The target was a GST N-terminal domain-containing protein from Vibrio rumoiensis.

Target sequence: MQQCLYRAHWFKEHQNLNNSHSKEIPMANAKTEGLALYHFETCPYCQKVRRTMSELGLDIELRETRQNPAFREEQLAGGGKGQVPCLRIEKNGTVTWMYESDAIIDYLKAL

Starting nanobody, numbered sequentially along the chain: QVQLQESGGGLVQAGGSLRLSCVASGRLPEDSLMVWFRQAPGKERKFVAAIRPEKPIYAESVKGRFTISRDNAKNTVHLQMNSLKPEDTAVYYCHSVEDGSSKAYWGKGTQVTVSS

Computed backbone of the complex, before any changes:
């Protein structure tokens, strides 16, 4: 179970912790705030991006599009394409969609 | 603090060309990532092209038509846009991300309108 907070103008969110794997101290930091990766586990390009995230120690929300059709619908509506990987960037109330695994990797390395 | 300013937008007929420039008010670190995004009416911002020193990457919809380039001596990034189509109509934004500092900057945008 995972709990997400969402801002008021985006307030369509709806809910948690916690269990034995829950963290006492959040590991998120300012450079990854507002980032979400649209992916599915077996996609090779998605694996490349996730490996980069692990190597850089970046904790970015993962939105799995095959197992959760709502995430696929979000991606199509906002980004215009169902291709993965896709990075959603929300900063200062502005949402930006970035496709192309190599572009995403360069963006993450610049953080 | 860096301020980014785009220029070179305008009205052009389909098939035409425009060259956008983005000038930074401060020094752009050589290892910074420079990105162009665009926002069409009623849509969210979408990636167009990125350049880290000497390695450009493009969105599929612009490959072969757009060229990003960078002149660190002039603190300038360019986007050469050829073979323009009506779907390229958007506000184009320059964006920079400083390596390792979490500092990111946005320009105010320049309008590109491609008429059929």

Every structure and effect described here was computed, and none was measured.

## Variant 1: Arg52 to isoleucine

The starting nanobody was the first template, the design to be modified and compared against. This variant had isoleucine in place of Arg52, a CDR2 residue that only grazed Asp106, Lys109 and Ala110 on a target helix.

Its interface with the target was predicted to bind worse, and the template was kept. No reliable pose emerged. Arginine's positive charge may have helped near the acidic Asp106 even without close contact.

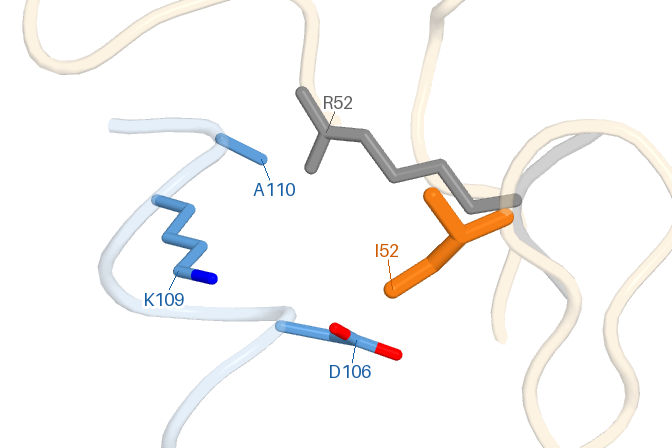
Isoleucine (orange) in place of Arg52 (gray), laid onto the template's pose, with target Asp106, Lys109 and Ala110 in blue. Here and below, any dashes link polar atoms that lie close in one sampled model; some don't hold up in repeat predictions, and the text doesn't count them.

## Variant 2: Tyr58 to threonine

Next came threonine in place of Tyr58, a CDR2 residue in marginal contact with Glu100 in a target loop.

Predicted recognition of the target was poorer, so the replacement was dropped. The variant could not be placed with confidence. So faint a contact did not explain the loss, though the aromatic ring may have supported the nanobody's own structure.

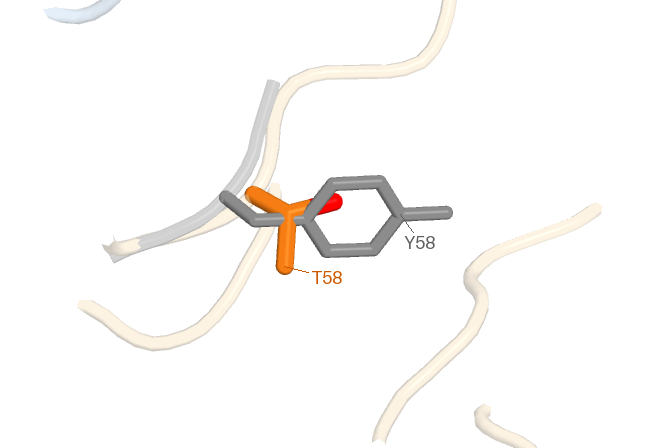
Threonine in place of Tyr58, laid onto the template's pose, with no target residue near enough to be drawn.

## Variant 3: Ile57 to threonine

This variant carried threonine in place of Ile57, which lay in CDR2 and rested against Asp102 and Ala103 of the target helix.

The replacement seemed to help predicted binding, and the variant became the template. Thr57 touched the same two residues. Threonine is branched like isoleucine but smaller and more polar, which probably suited a spot beside a charged aspartate.

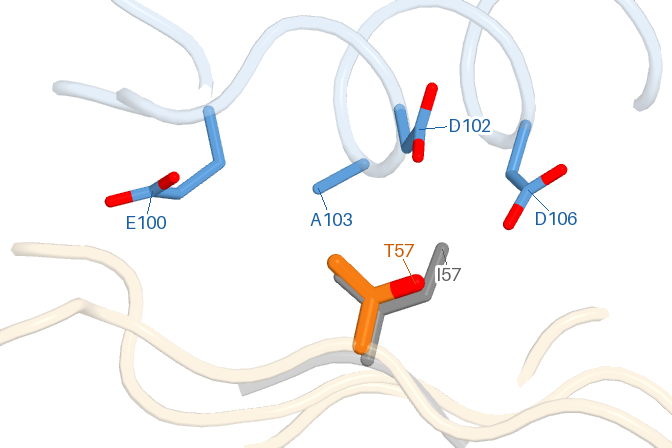
Threonine in place of Ile57, with target Glu100, Asp102, Ala103 and Asp106.

## Variant 4: Val97 to leucine

In CDR3, the next replacement was leucine in place of Val97, which sat against the target's Tyr107 and Ala110.

Once it was introduced, the modelled interaction strengthened greatly, and this variant took over as the template, with Thr57 retained. Leu97 made steady contact only with Tyr107, so the gain did not come from touching more residues. Leucine is longer than valine and branches farther from the backbone, which may have let it fit the tyrosine ring better.

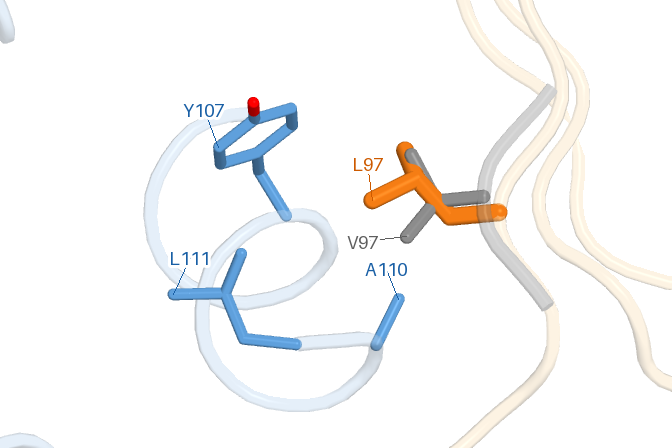
Leucine in place of Val97, with target Tyr107, Ala110 and Leu111.

## Variant 5: Thr57 to tyrosine

Position 57 was revisited with tyrosine in place of Thr57, the residue lying against the target's Asp102 and Ala103.

Predicted affinity fell sharply relative to the template, which stayed as it was. Tyr57 kept both contacts and also reached the target's Asp106, forming a hydrogen bond. Elsewhere, the binder's Leu97 gained contact with target Ala110, while its framework residue Phe37 lost Met98 on a target strand. The bulky ring may have shifted the nanobody, at a cost that a new hydrogen bond could not repay.

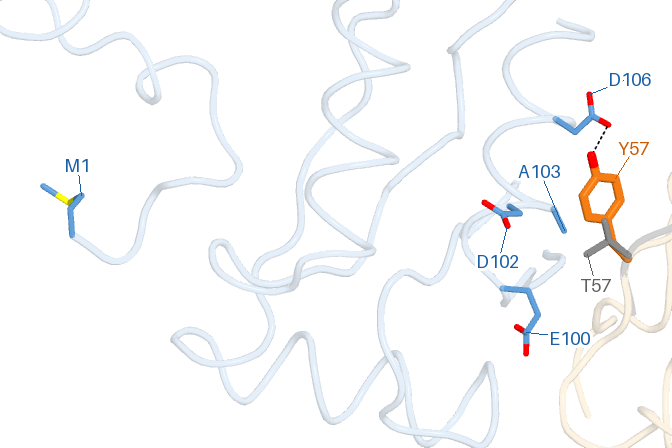
Tyrosine in place of Thr57, with target residues including Asp102, Ala103 and Asp106.

## Variant 6: Leu33 to proline

This variant had proline in place of Leu33, a CDR1 residue nestled against Asp106, Tyr107 and Ala110 of the target helix.

Set against the template, it was a far weaker predicted binder and was discarded. It yielded no dependable pose. Proline lacks leucine's reach and restricts the backbone, so lost hydrophobic contact, a distorted CDR1 or both could have been responsible.

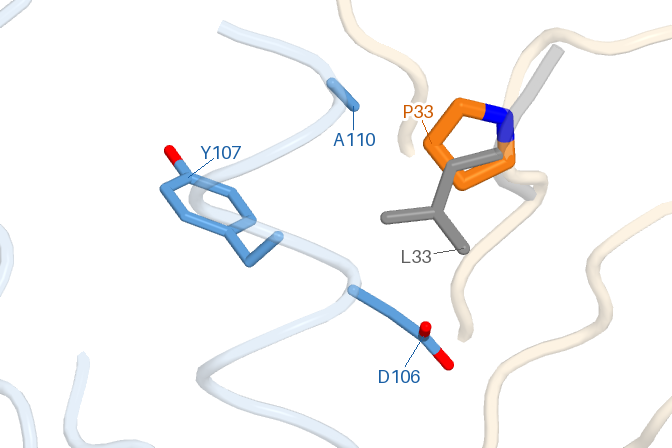
Proline in place of Leu33, laid onto the template's pose, with target Asp106, Tyr107 and Ala110.

## Variant 7: Arg52 to isoleucine

Isoleucine in place of Arg52 was tried again, now alongside Thr57 and Leu97. In this template the arginine lay against the target's Asp106, formed a salt bridge with it and hydrogen-bonded to its backbone.

The interface was predicted to bind far worse, and Arg52 stayed. Again the complex could not be modelled with confidence. Isoleucine can make neither polar interaction, and the penalty was probably larger this time because the arginine had been more closely engaged.

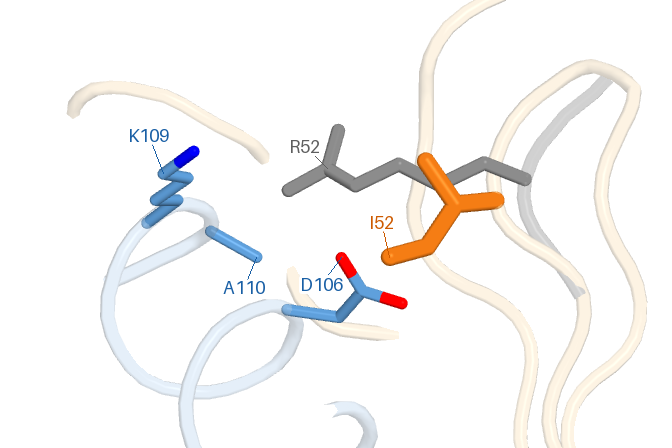
Isoleucine in place of Arg52, laid onto the template's pose, with target Asp106, Lys109 and Ala110.

## Variant 8: Arg52 to histidine

Histidine in place of Arg52 altered the same residue, the salt-bridge partner of the target's Asp106.

Computed recognition of the target was much poorer, leaving the template unchanged. His52 merely brushed Asp106, although the binder's Leu97 picked up target Ala110. Histidine is polar, but it is shorter than arginine and mostly uncharged at neutral pH, which likely made it a poor partner for the aspartate.

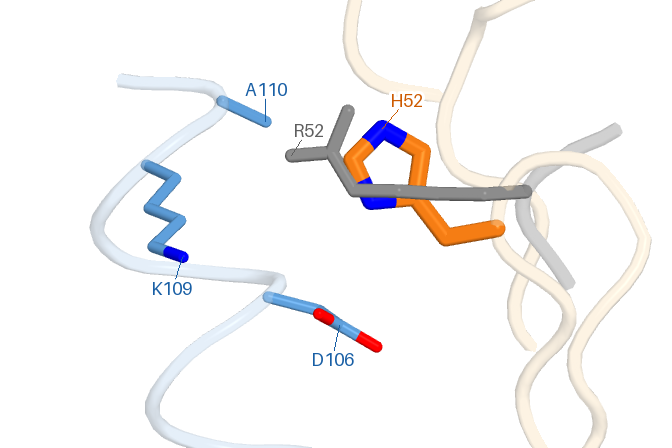
Histidine in place of Arg52, with target Asp106, Lys109 and Ala110.

## Variant 9: Leu97 to isoleucine

This variant carried isoleucine in place of Leu97, whose one steady partner was the target's Tyr107.

The replacement appeared to hurt predicted binding badly and was not kept. Ile97 touched both Tyr107 and Ala110, as valine had. Since leucine and isoleucine are isomers, shape was the likely cause: isoleucine, like valine, branches right next to the backbone.

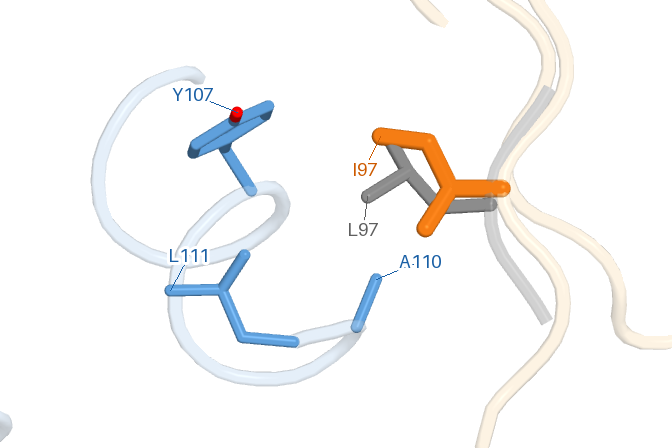
Isoleucine in place of Leu97, with target Tyr107, Ala110 and Leu111.

## Variant 10: Tyr58 to glutamate

Next was glutamate in place of Tyr58, which still only skimmed the target's Glu100.

With this replacement, the modelled interaction weakened, and the template stood. Glu58 was just as peripheral. The binder's neighboring Thr57 lost target Asp102, while its Leu97 gained target Ala110. Repulsion from this acidic part of the target may have contributed, but uncharged threonine had also done worse, so losing the tyrosine ring was the simpler shared explanation.

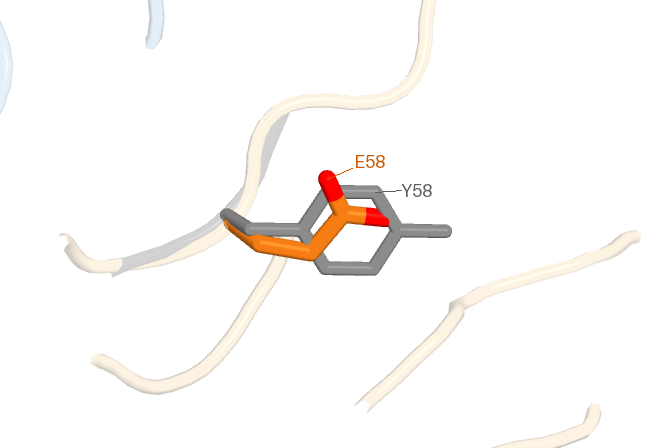
Glutamate in place of Tyr58, with no target residue near enough to be drawn.

## Variant 11: Ser102 to glycine

This variant had glycine in place of Ser102, a CDR3 residue that made only glancing contact with the target's Lys31.

Predicted affinity increased over the template, and the variant became the new one, carrying Thr57, Leu97 and Gly102. The glycine had no consistent contact with the target, while Leu97 now touched target Ala110 as well as Tyr107. That extra contact had also appeared in weaker variants, so it could not explain the gain alone. Glycine's backbone freedom may have let CDR3 settle more comfortably.

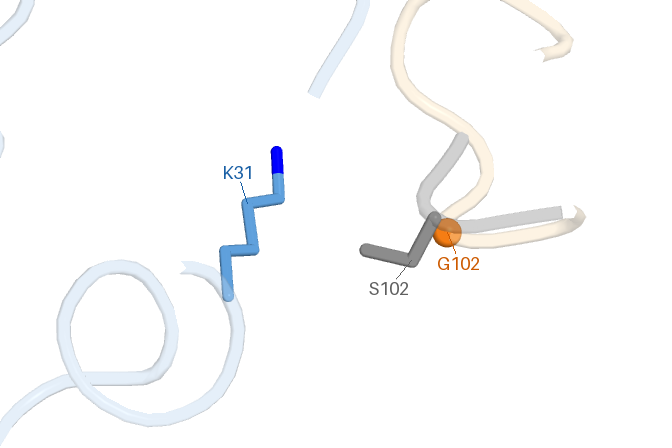
Glycine in place of Ser102, with target Lys31.

## Variant 12: Leu97 to isoleucine

Isoleucine in place of Leu97 was repeated in the new template, where the leucine lay against the target's Tyr107 and Ala110.

Compared with that template, the variant was a much weaker predicted binder and was set aside. Ile97 kept both partners, but the binder's framework residue Arg45 lost a hydrogen bond to Thr96 on the target strand. With the local partners unchanged, side-chain shape again seemed to be what mattered.

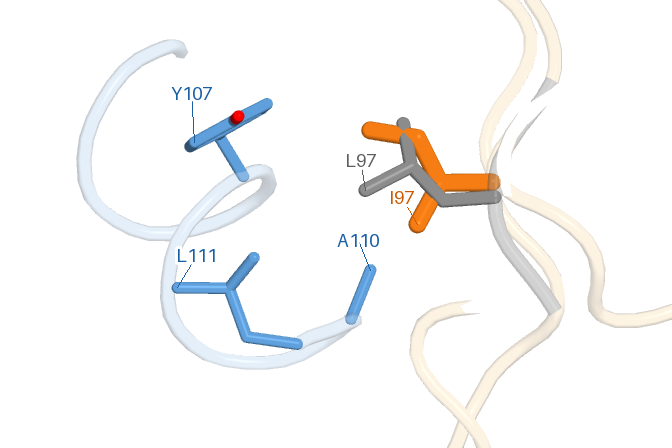
Isoleucine in place of Leu97, with target Tyr107, Ala110 and Leu111.

## Variant 13: Arg52 to threonine

The next replacement was threonine in place of Arg52, which still formed its salt bridge with the target's Asp106.

For this variant, the interface was expected to bind far worse, so the template was retained. No trustworthy pose was found. A short, neutral hydroxyl side chain apparently could not stand in for arginine's reach and charge.

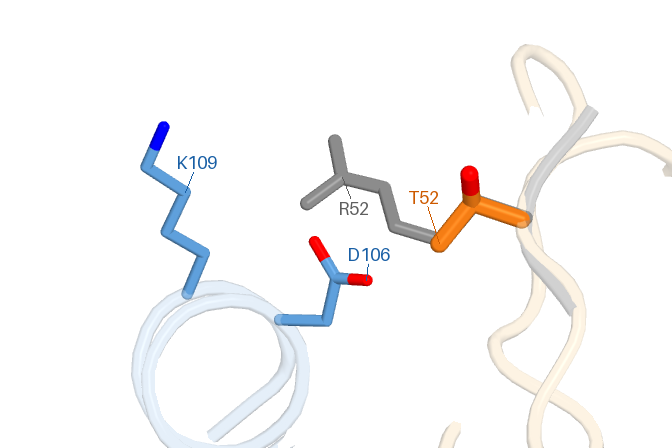
Threonine in place of Arg52, laid onto the template's pose, with target Asp106 and Lys109.

## Variant 14: Arg52 to histidine

Histidine in place of Arg52, the partner of target Asp106, was then tested with Gly102 present.

Predicted recognition was again far poorer, and the arginine remained. His52 did rest against Asp106 this time, but made no salt bridge, and the binder's Arg45 lost its hydrogen bond to target Thr96. Touching the aspartate was seemingly not enough without the charge pairing.

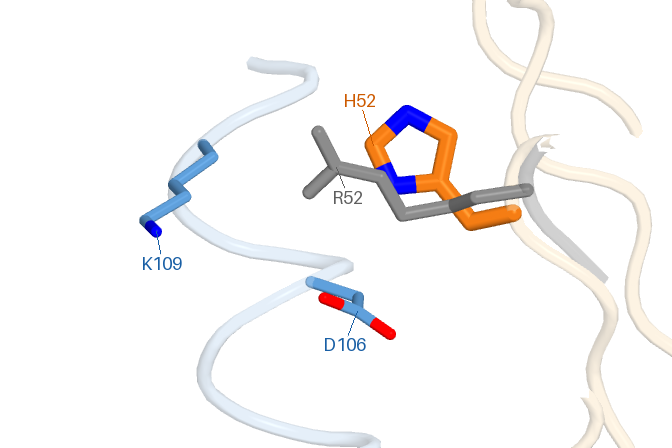
Histidine in place of Arg52, with target Asp106 and Lys109.

## Variant 15: Leu97 to valine

Valine in place of Leu97 restored the starting residue at the position facing the target's Tyr107 and Ala110.

The reversal looked very damaging to predicted binding and was not adopted. Val97 touched both residues, while the hydrogen bond from binder Arg45 to target Thr96 disappeared. This mirrored variant 4 and suggested that leucine's advantage held with either serine or glycine at binder position 102.

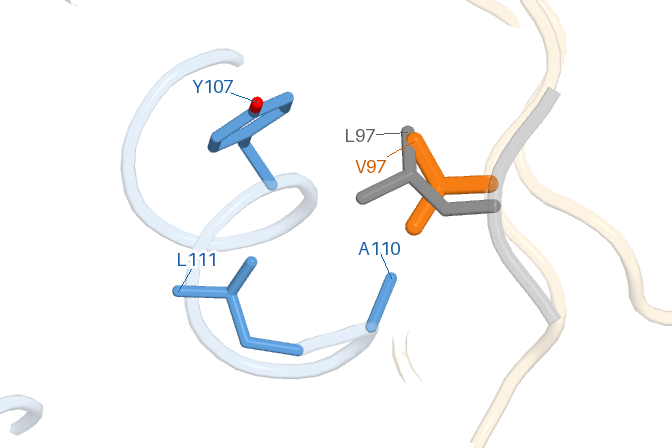
Valine in place of Leu97, with target Tyr107, Ala110 and Leu111.

## Variant 16: Thr57 to tyrosine

Tyrosine in place of Thr57 was also repeated, with the threonine still lying against the target's Asp102 and Ala103.

Once tyrosine was introduced, the computed interaction weakened greatly, and Thr57 was kept. Tyr57 held both contacts and again hydrogen-bonded to target Asp106. However, the binder's Phe37 lost target Met98, and its Arg45 lost the hydrogen bond to target Thr96. A large residue on the helix side appeared to loosen the framework's hold on the strand.

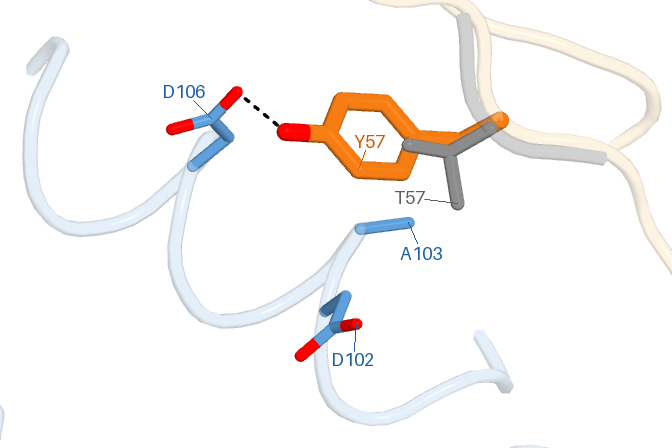
Tyrosine in place of Thr57, with target Asp102, Ala103 and Asp106.

## Variant 17: Leu97 to tyrosine

This variant carried tyrosine in place of Leu97, which sat against the target's Tyr107 and Ala110.

Predicted affinity dropped steeply against the template, which was retained. Tyr97 touched target Ala110 and Leu111 but no longer Tyr107, and the bond between binder Arg45 and target Thr96 was again missing. The ring was probably too large and rigid for the space leucine had occupied.

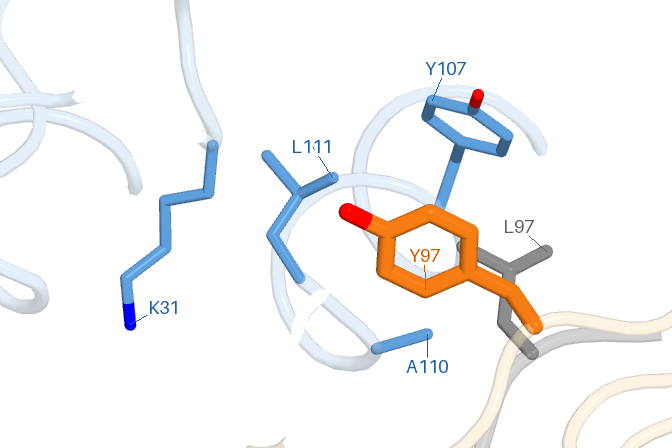
Tyrosine in place of Leu97, with target Lys31, Tyr107, Ala110 and Leu111.

## What the predictions favored

The best design was variant 11, with threonine in place of Ile57, leucine in place of Val97 and glycine in place of Ser102. It was predicted to bind far better than the starting nanobody, and its interface was modelled with confidence.

Final sequence: QVQLQESGGGLVQAGGSLRLSCVASGRLPEDSLMVWFRQAPGKERKFVAAIRPEKPTYAESVKGRFTISRDNAKNTVHLQMNSLKPEDTAVYYCHSLEDGSGKAYWGKGTQVTVSS

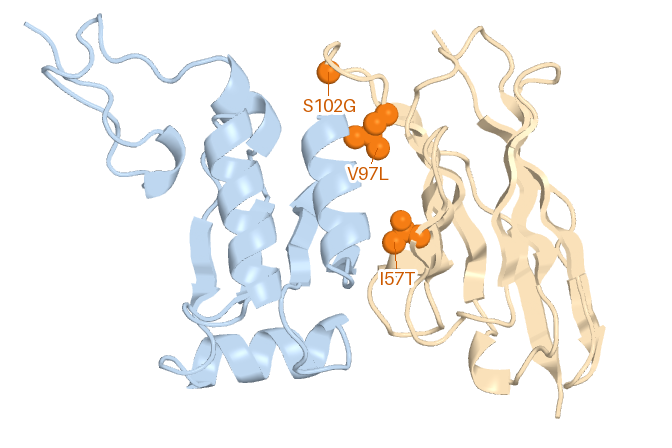
The whole final complex, with the target pale blue, the binder pale orange and the side chains that differ from the start as orange spheres.

The modelled interface had two main parts. In the first, the nanobody's framework lay along a target strand. Binder Arg45 and Phe47 formed backbone-to-backbone hydrogen bonds with target Trp97, and Arg45 did so with Val95 as well. The binder's aromatic Phe37 and Phe47 covered target Met98, with Glu44, Lys46 and Glu60 adding hydrogen bonds nearby. None of these binder positions was varied, so their side-chain preferences remained untested.

In the second part, the CDRs met the target helix, where the predictions favored a particular side chain at each site. Target Tyr107 and Ala110 were best served by leucine at binder position 97, with Leu33 alongside. Target Asp106 called for the long, positive Arg52, and Asp102 and Ala103 for a small polar residue such as Thr57. At the edges of the binder's interface, tyrosine was preferred at 58 and glycine at 102, though direct contacts explained neither preference.

The predictions argued against proline at binder position 33, shorter neutral residues at 52, a bulky ring at 57, threonine or glutamate at 58, and valine, isoleucine or tyrosine at 97. Overall, they favored well-fitting side chains and the salt bridge to target Asp106 over simply touching more of the target.